# Fifteen Swaps at an Antibody–Response Regulator Interface

The target is a response regulator from Telluribacter: MIKNCLLIDDDIEDNFLFASALQEVAPSMVLDIEDSSVRALKRLQQDHQYCPELIFLDLNMPVLDGKECLVELRKIERFKKVPIIIYSTSSYKKDIVETEQLGSSGYIIKPSGYKEIVAKLREALYSFSGTDTKNTMDAGSI

The starting binder is an antibody Fv, with heavy-chain residues marked H: and light-chain residues L:, each chain numbered sequentially; target residues carry no prefix: VH: DVQLQESGPSLVKPSQTLSLTCSVTGDKVTKRIWSWIRKFPGNRLEYMGFVLSDGSTRYNPSLKSRISITRDTSKNQYYLDLNSVTTEDTATYYCANNSLAYWGQGTLVTVSA VL: DIVLTQSPATLSVTPGNSVSLSCRASQSSTNQFHWYQQKSHESPRLLIKYVTTLQSGIPSRFSGSGSGTDFTLSINSVETEDFGMYFCQQHDPILLTFGGGTKLEIK

The predicted pose of the binder on its target:
């Protein structure tokens, strides 16, 4: 059972909604939020004791965008198999395909409604909870 | 370029309902979390509550029995109703989004007999 | 519920000097902790997000630090435009809360 996850996203409102929805879905889950992909990557590269079991990653971030961050995360040996789910407002097919090729484990288009966010997080946690299967969520449930 | 503007009465009598409107331009009221915040004399801020994109609401527990936040998507507006006001509810009322990046200019509401 | 306690309530400073403003949370929380400035007759504006991240357009003389329950906003070499109210704020997943504010005024 996944006990902790990391959200890498610089948007305050999106992070509030994510945290609220996650608390509803999995109230015992430890959530860390990093609002900078550069800081997140530095922490993950340098703190070998920090092992998030699931990562949600936004695409649009300053300095180091989400695709660049994804590439760097997959270079880290202990994160080669950790699920990394893209969580982005982008519904552009190129982004979905490219992030899958870069090693994402799934792609969630940020819903506009709170109940939909809850549903997407519940689905994601079920798909990756306590299994060794390579579950890939359908790209953006449009 | 999101803009928010409060409107409503500047004077309300005790025991009445305080009703305010926030008009939103530059974004749809259905696309963000929209909030009400008030600033008391003495500069203390209080977060009152918000309406989510799906229309559900969450309120400050200290106000829960008295507060209602609603919206009208056709007018692109959201509303505050605060029931049973007292002089303790005298404040400047702001509408804002949840990240507090966009604020209205504020409207002073005085509760006085 | 998380209560945020700011101190001091008023801080008098001569321009050019440095100051630190304190905010203490009643319980440990996530890093969804932010600082806002409100000048007279203006709406609040975001200065520091997530404890340490300087918001775009905010001068580098502002900085944030802290963890757990104790947080600090620092202003190195205060300028005359810095006078006003400063609020800490927590994005609790249930509800946002503000500290009581610190008034920064000219000495």
């Amino acid at each position: 059972m996944i006990k902790n996850c990391l959200l890498i996203d610089d948007d305050i409102e999106d992070n509030f909604l994510f945290a609220s929805a996650l608390q509803e879905v999995a109230p015992s889950m430890v959530l860390d939020i990093e609002d900078s992909s550069v800081r997140a990557l530095k922490r993950l590269q340098q703190d070998h004791q920090y092992c998030p079991e699931l990562i949600f990653l936004d695409l649009n971030m300053p300095v180091l965008d989400g695709k660049e961050c994804l590439v760097e995360l997959r270079k880290i040996e202990r994160f080669k198999k950790v699920p990394i789910i893209i969580y982005s407002t982008s519904s552009y097919k190129k982004d979905i395909v490219e992030t899958e090729q870069l090693g994402s484990s799934g792609y969630i288009i940020k819903p506009s409604g709170y109940k939909e966010i809850v549903a997407k997080l519940r689905e994601a946690l079920y798909s990756f909870s306590g299994t060794d299967t390579k579950n890939t969520m359908d790209a953006g449930s449009i | 370029d999101v803009q928010l503007q409060e409107s409503g009465p500047s004077l309300v009598k005790p025991s009445q309902t305080l009703s305010l409107t926030c008009s939103v331009t530059g974004d749809k009221v259905t696309k963000r979390i929209w909030s009400w915040i008030r600033k008391f004399p003495g500069n203390r801020l209080e977060y009152m509550g918000f309406v989510l994109s799906d229309g559900s609401t969450r309120y400050n527990p200290s106000l829960k029995s008295r507060i209602s936040i609603t919206r009208d998507t056709s007018k692109n507006q959201y509303y505050l109703d605060l029931n049973s006001v007292t002089t303790e509810d005298t404040a400047t009322y702001y509408c804002a989004n949840n990240s507090l990046a966009y604020w209205g200019q504020g409207t002073l509401v005085t509760v006085s007999a | 519920d998380i209560v945020l306690t700011q101190s001091p309530a008023t801080l008098s400073v001569t321009p050019g000097n440095s100051v630190s403003l304190s905010c203490r949370a009643s319980q440990s929380s996530t890093n969804q902790f932010h600082w806002y400035q409100q000048k007279s007759h203006e709406s609040p504006r975001l200065l520091i997000k997530y404890v340490t991240t300087l918001q775009s357009g905010i001068p580098s003389r502002f900085s944030g630090s802290g963890s757990g329950t104790d947080f600090t906003l620092s202003i190195n070499s205060v300028e005359t435009e810095d006078f006003g109210m400063y609020f800490c704020q927590q994005h609790d997943p249930i509800l946002l809360t503000f500290g009581g504010g610190t008034k920064l005024e000219i000495k």

Every structure and binding effect described here is computed by a model, not measured, and none should be read as an experimental finding.

## Step 1: H:T30Q and L:Y50L

The first swap, H:T30Q, is in CDR-H1, where T30 has no lasting contact with the target. The second, L:Y50L, is in CDR-L2. There Y50 packs against I12, I33 and D35 and hydrogen-bonds to N15.

What happens to predicted binding with this pair is that it goes down, by a large margin. The incumbent stays as it was. H:Q30 still finds no stable partner, and L:L50 keeps only the packing on D35. L:K49 also loses its hydrogen bond to the backbone of D10, and L:H91 its packing on I12. Leucine has neither tyrosine's hydroxyl nor its aromatic ring, which probably matters here, though the two swaps were not tested apart.

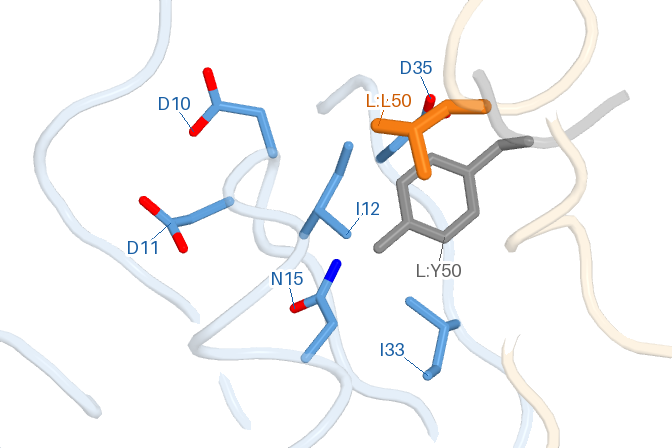
L:Y50L in close-up, with the old side chain gray, the new one orange and target residues D10, D11, I12, N15, I33 and D35 blue. These views use one predicted model apiece and draw its polar contacts as dashes; the text counts only contacts that most of the models share.

## Step 2: L:K49R and L:I94P

L:K49 is a framework residue beside CDR-L2. Its side chain packs on I12 and hydrogen-bonds to the backbone of D10. L:I94, in CDR-L3, makes only slight contact with Q23.

The consequence of L:K49R with L:I94P for complex formation with the target is, by prediction, no real difference. Neither swap is carried forward. L:R49 still packs on I12 but gives up the bond to D10, while L:P94 lightly meets F16 and Q23, and neighboring L:P93 now packs on Q23. Arginine keeps lysine's positive charge and length, which may be why so little changes.

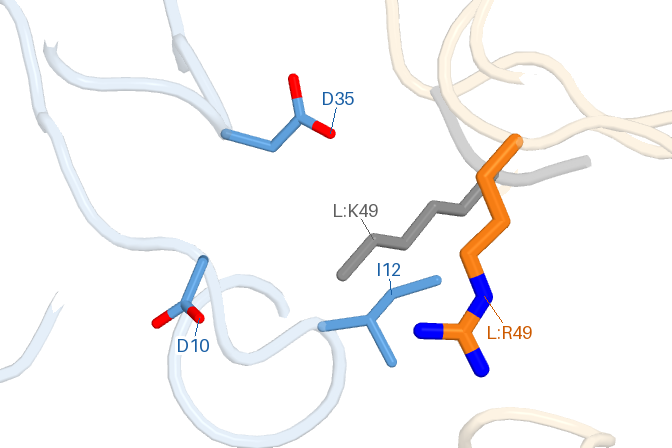
L:K49R in close-up, beside target residues D10, I12 and D35.

## Step 3: H:I33F and L:T53N

H:I33 sits in CDR-H1. It packs on E13, F16 and L17, and its backbone hydrogen-bonds to E13. L:T53, in CDR-L2, hydrogen-bonds to D35 and R39.

The H:I33F and L:T53N change hurts predicted binding badly, and the incumbent stands. L:N53 keeps both of its hydrogen bonds. H:F33 still packs on F16 and L17 but loses E13 altogether, backbone bond included. Contacts from L:H91 to I12 and from L:P93 to A19 go too. The larger phenylalanine ring may fit poorly in isoleucine's place, although the pair leaves the blame formally shared.

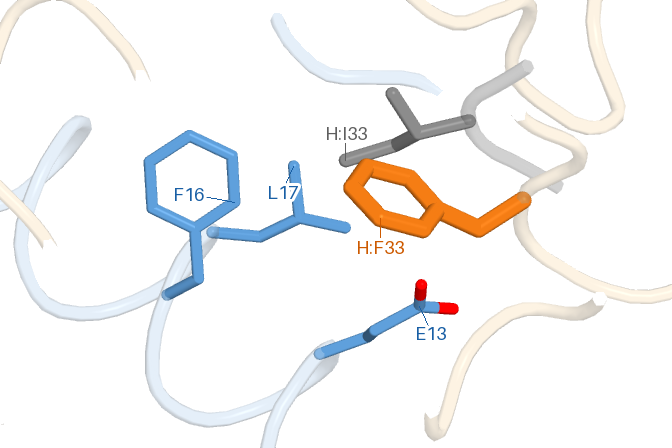
H:I33F in close-up, beside target residues E13, F16 and L17.

## Step 4: H:I33N

This swap is made alone, at the same CDR-H1 position. The incumbent's H:I33 lies against E13, F16 and L17 and holds E13 through its backbone.

Tried H:I33N; binding to the target drops sharply, per model. The isoleucine stays. The model cannot place H:N33 with confidence, so its contacts are unknown. A plausible reason is polarity: asparagine's amide is a poor substitute for a greasy side chain facing F16 and L17.

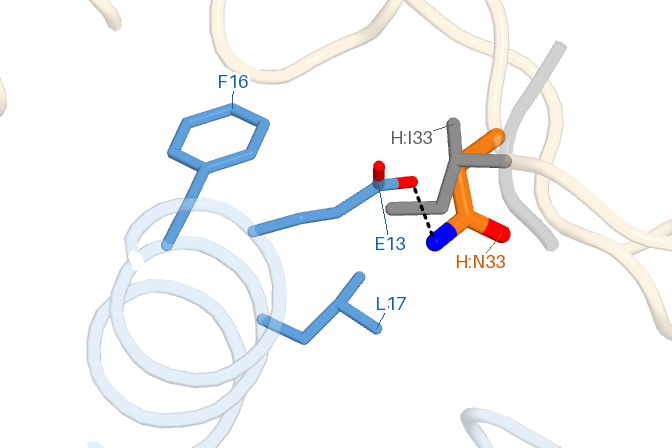
H:I33N in close-up, beside target residues E13, F16 and L17.

## Step 5: L:Q32Y and L:T53S

L:Q32, in CDR-L1, packs on I33, a strand residue of the target. L:T53, in CDR-L2, hydrogen-bonds to D35 and R39.

Entry type: variant. Change: L:Q32Y with L:T53S. Predicted verdict: stabilizing for binding, by a plain margin. Both swaps are carried forward in a new incumbent. L:Y32 reaches N15 and F16 as well as I33, while L:S53 keeps both hydrogen bonds.

Elsewhere, H:L52 now packs on L17, H:N97 hydrogen-bonds to E13, and the backbones of L:S29 and L31 pair. In exchange, H:I33 loses F16, L:K49 loses its bond to D10, and L:Y50 loses I12. Tyrosine's broad aromatic surface likely helps, but the pair does not isolate it.

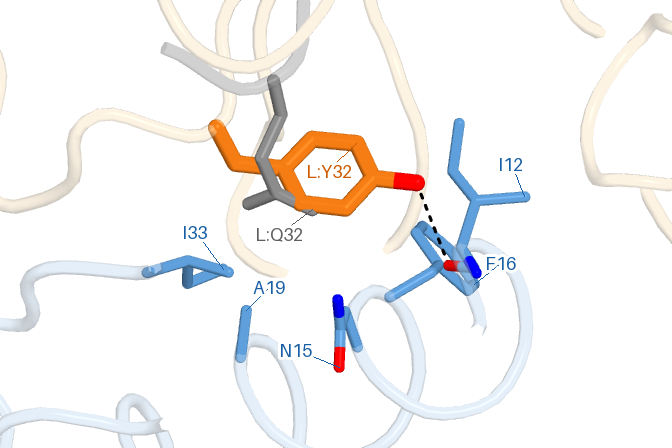
L:Q32Y in close-up, beside target residues I12, N15, F16, A19 and I33.

## Step 6: L:N31D

L:N31, in CDR-L1, lies along the target's strand. It pairs backbone to backbone with L31, packs on D32 and I33, and its side chain hydrogen-bonds to the backbone of I33.

The L:N31D variant is likely to bind the target far less avidly than the incumbent, which is kept. L:D31 retains the backbone pairing and the packing on D32, but loses I33. It also sets a negative charge close to D32, and repulsion between the two acids is the likely cost.

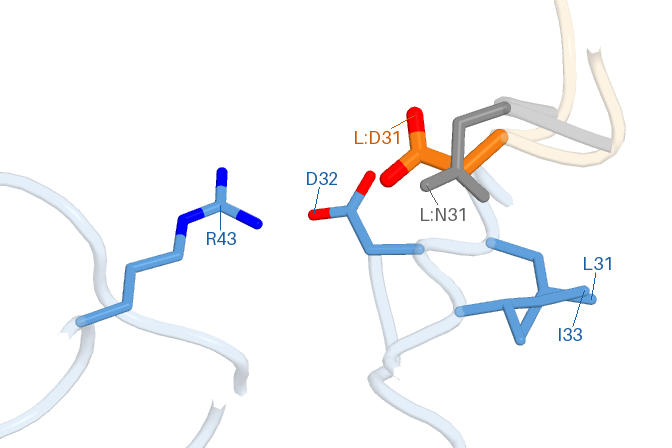
L:N31D in close-up, beside target residues L31, D32, I33 and R43.

## Step 7: H:F50V and H:N98W

H:F50 belongs to CDR-H2 and H:N98 to CDR-H3. In the incumbent, both pack on F16, an aromatic residue on a target helix.

What happens to predicted binding with H:F50V and H:N98W together is that it goes down steeply. Neither is kept. The model is unsure where either new side chain lies, so the contacts give no explanation. One swap shrinks a side chain and the other greatly enlarges one, and nothing here separates their effects.

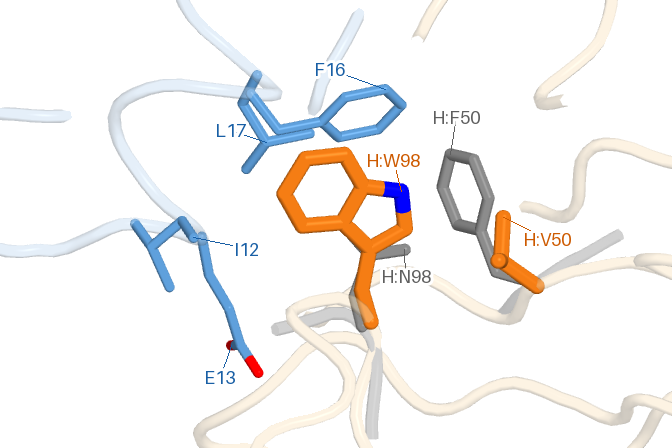
H:N98W and H:F50V in close-up, beside target residues I12, E13, F16 and L17.

## Step 8: L:K49N and L:H91M

In the incumbent, L:K49 packs on I12 and forms a salt bridge with D35. L:H91, in CDR-L3, packs on F16, A19, S20 and Q23, and its side chain hydrogen-bonds to S20, including its backbone.

The consequence of L:K49N with L:H91M for complex formation with the target is a predicted loss, plain rather than drastic. The incumbent is unchanged. L:N49 makes only slight contact with D35. L:M91 keeps all the packing but none of the hydrogen bonds, and L:Y50 no longer packs on N15, though H:R58 gains a bond to S20. Uncharged asparagine cannot replace lysine's salt bridge, which may contribute; the pair hides each swap's share.

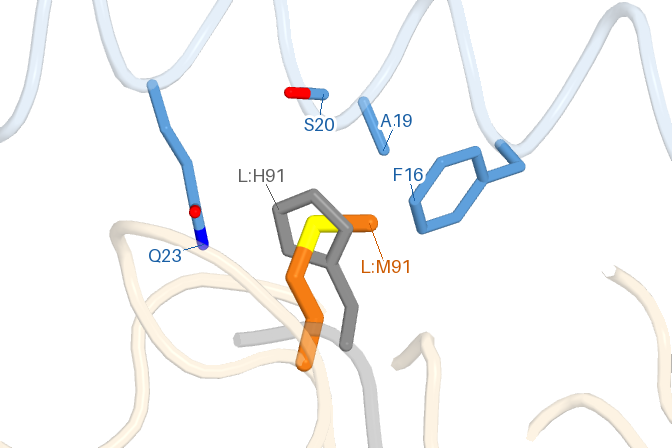
L:H91M in close-up, beside target residues F16, A19, S20 and Q23.

## Step 9: L:N31Y

The incumbent's L:N31 pairs with the backbone of L31, packs on D32 and I33, and hydrogen-bonds through its side chain to the backbone of I33.

The L:N31Y change hurts predicted binding badly, so asparagine remains. L:Y31 holds no stable contact with the target. Nearby, L:S29 loses its backbone pairing with L31 and L:Y32 its packing on N15. H:L52 also leaves L17, while H:I33 gains F16. Tyrosine is probably too bulky for the place asparagine fills.

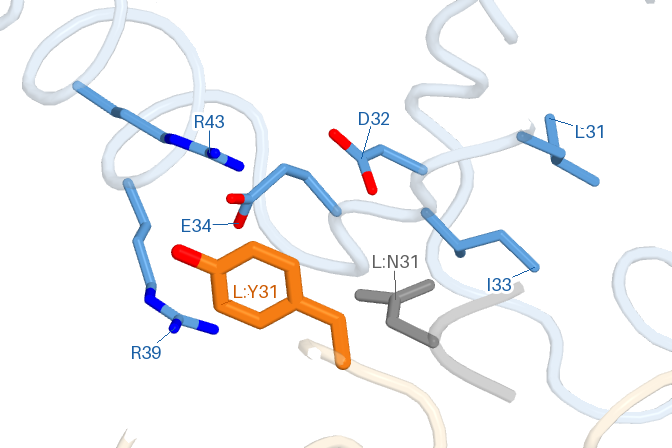
L:N31Y in close-up, beside target residues L31, D32, I33, E34, R39 and R43.

## Step 10: L:H91F

This swap is made alone. L:H91 packs on F16, A19, S20 and Q23 and hydrogen-bonds to S20, including its backbone.

Tried L:H91F; binding to the target holds steady, per model. Histidine remains in the incumbent. L:F91 still packs on F16, A19 and S20, without the hydrogen bonds. H:D54 gains contacts with G113 and the backbone of Y114, and H:R58 a bond to S20. Against that, H:L52 leaves L17, and L:S29 and L:N31 lose their backbone pairing with L31. Retained aromatic packing may offset the lost polar contacts.

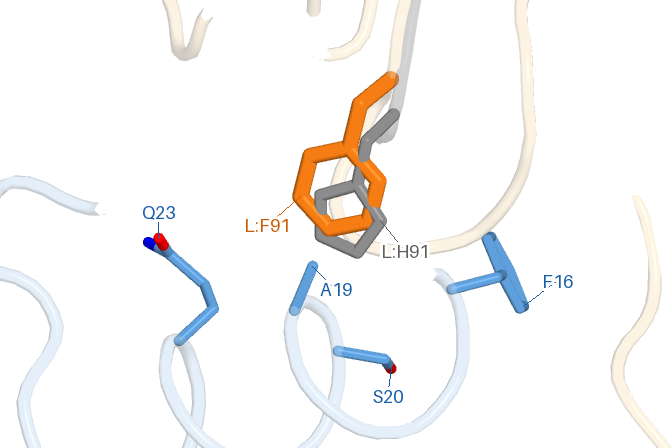
L:H91F in close-up, beside target residues F16, A19, S20 and Q23.

## Step 11: L:Y32L and L:L95Y

L:Y32, brought in at step 5, packs on N15, F16 and I33. L:L95, in CDR-L3, makes slight contact with F16.

Entry type: variant. Change: L:Y32L with L:L95Y. Predicted verdict: destabilizing for binding, to a plain degree. Neither swap is adopted. L:L32 packs only on I33, and L:Y95 has no lasting contact. H:I33 trades E13 for F16, and other contacts shift both ways. Leucine's smaller, non-aromatic side chain covers less of the target, a likely part of the loss, though L:L95Y may share in it.

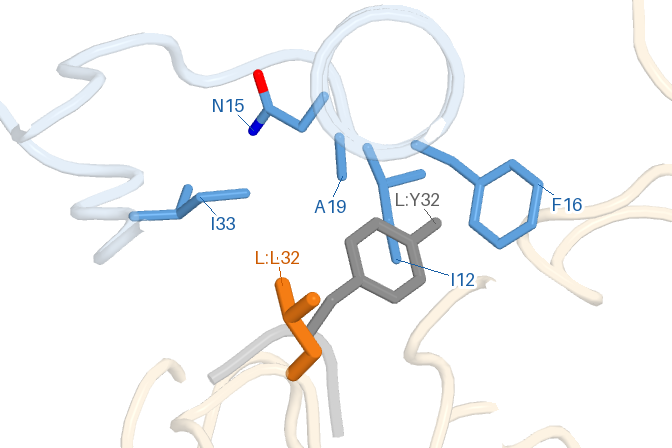
L:Y32L in close-up, beside target residues I12, N15, F16, A19 and I33.

## Step 12: L:N31Y and L:L95V

L:N31 has the same strand contacts as before, with L31, D32 and I33. L:L95 only grazes F16.

The variant with L:N31Y and L:L95V is likely to bind the target far less avidly than the incumbent, which stays. L:Y31 now packs on L31 but makes none of asparagine's hydrogen bonds, and L:V95 touches nothing steadily. A new salt bridge from H:R32 to E13 does not rescue the design. Since L:N31Y alone gave a similarly large predicted loss, it probably accounts for much of this one.

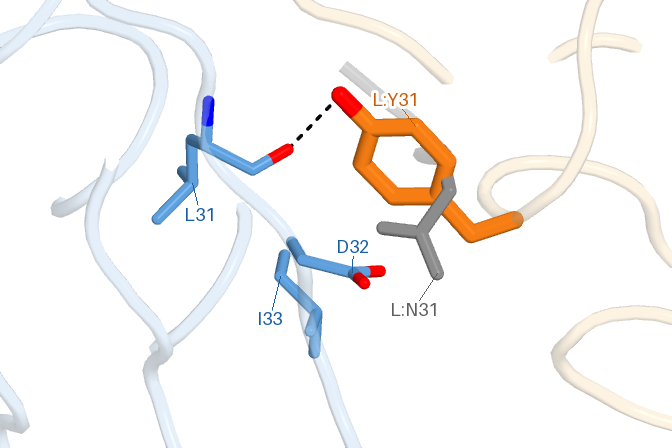
L:N31Y, from the pair with L:L95V, in close-up beside target residues L31, D32 and I33.

## Step 13: L:T52S and L:I94L

L:T52, in CDR-L2, has no stable target contact. L:I94, in CDR-L3, makes slight contact with S20.

What happens to predicted binding with L:T52S and L:I94L is that it goes up, plainly. Both enter the new incumbent. L:S52 remains without a steady partner, while L:L94 packs on S20 and Y114 and its backbone hydrogen-bonds to S20. L:Y50 gives up its packing on N15. The new contacts at L:94 are the likelier source of the gain, but the swaps were not separated.

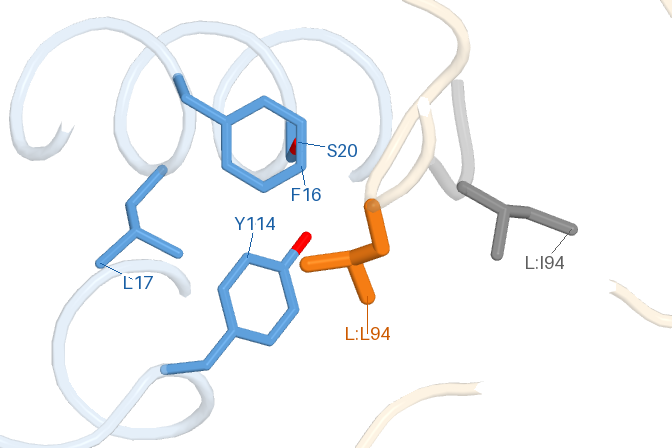
L:I94L in close-up, beside target residues F16, L17, S20 and Y114.

## Step 14: L:P93F

L:P93, in CDR-L3, packs on Q23, on a target helix.

The consequence of L:P93F for complex formation with the target is a predicted gain of plain size, and the swap is carried forward. L:F93 packs on S20, Q23 and E24. Its larger side chain covers more of the helix, which probably explains the improvement; as the only swap, it can take the credit.

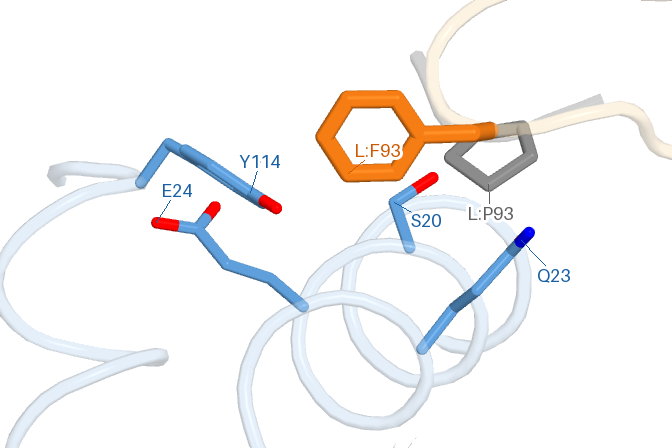
L:P93F in close-up, beside target residues S20, Q23, E24 and Y114.

## Step 15: H:S99H and L:T30V

H:S99, in CDR-H3, packs on I12. L:T30, in CDR-L1, packs on L31.

The H:S99H and L:T30V change hurts predicted binding badly, and neither swap is kept. H:H99 still packs on I12, but L:V30 loses L31. H:N98 loses both its packing on E13 and its backbone hydrogen bond there, and H:L52 leaves L17. The bulkier histidine may disturb its neighbor H:N98, but the pair cannot settle that.

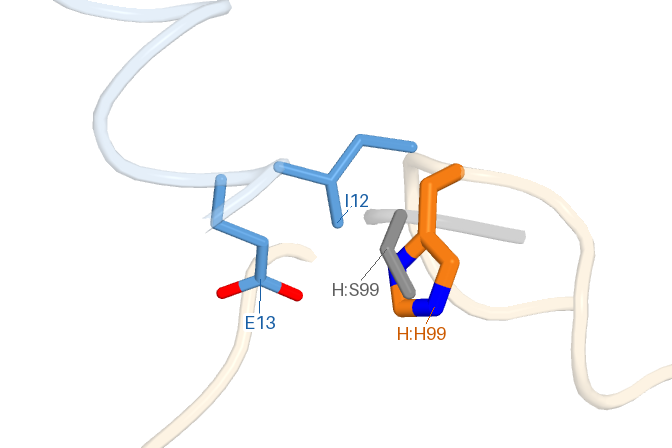
H:S99H in close-up, beside target residues I12 and E13.

## The design that stands

The overall best is the incumbent from step 14, predicted to bind far better than the start. It carries L:Q32Y, L:T52S, L:T53S, L:P93F and L:I94L: VH: DVQLQESGPSLVKPSQTLSLTCSVTGDKVTKRIWSWIRKFPGNRLEYMGFVLSDGSTRYNPSLKSRISITRDTSKNQYYLDLNSVTTEDTATYYCANNSLAYWGQGTLVTVSA VL: DIVLTQSPATLSVTPGNSVSLSCRASQSSTNYFHWYQQKSHESPRLLIKYVSSLQSGIPSRFSGSGSGTDFTLSINSVETEDFGMYFCQQHDFLLLTFGGGTKLEIK

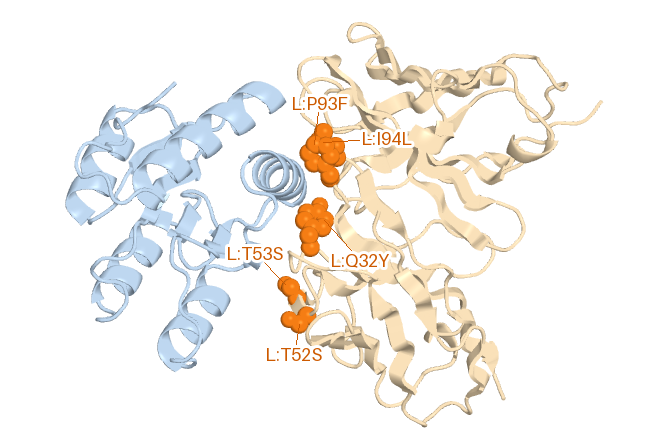
The whole final complex, with the target pale blue, the binder pale orange and the side chains that differ from the start shown as orange spheres.

## What this target wants from a binder

The predictions favor a binder that covers the helix face around F16 and runs a light-chain loop along the strand from L31 to I33. At H:33 they favor isoleucine, greasy and of moderate size: asparagine fared badly alone, and phenylalanine badly in a pair. H:F50 and H:N98 are best left alone, though only their joint replacement was tested.

L:31 wants asparagine. An acid there faces D32, and tyrosine fails both alone and in company. L:32 appears to want a broad aromatic, and L:50 a tyrosine that can both pack and hydrogen-bond, though the evidence at each comes from paired swaps. At L:49 a positive charge seems useful: arginine was tolerated, while asparagine appeared in a losing pair.

In CDR-L3, phenylalanine at L:93 has the clearest support. Leucine at L:94 looks favorable beside S20 and Y114, and L:91 accepts histidine or phenylalanine. Small polar residues at L:53 keep the hydrogen bonds to D35 and R39. The predictions advise against added negative charge near D32, bulk at L:31, and polar side chains facing F16 and L17 from H:33.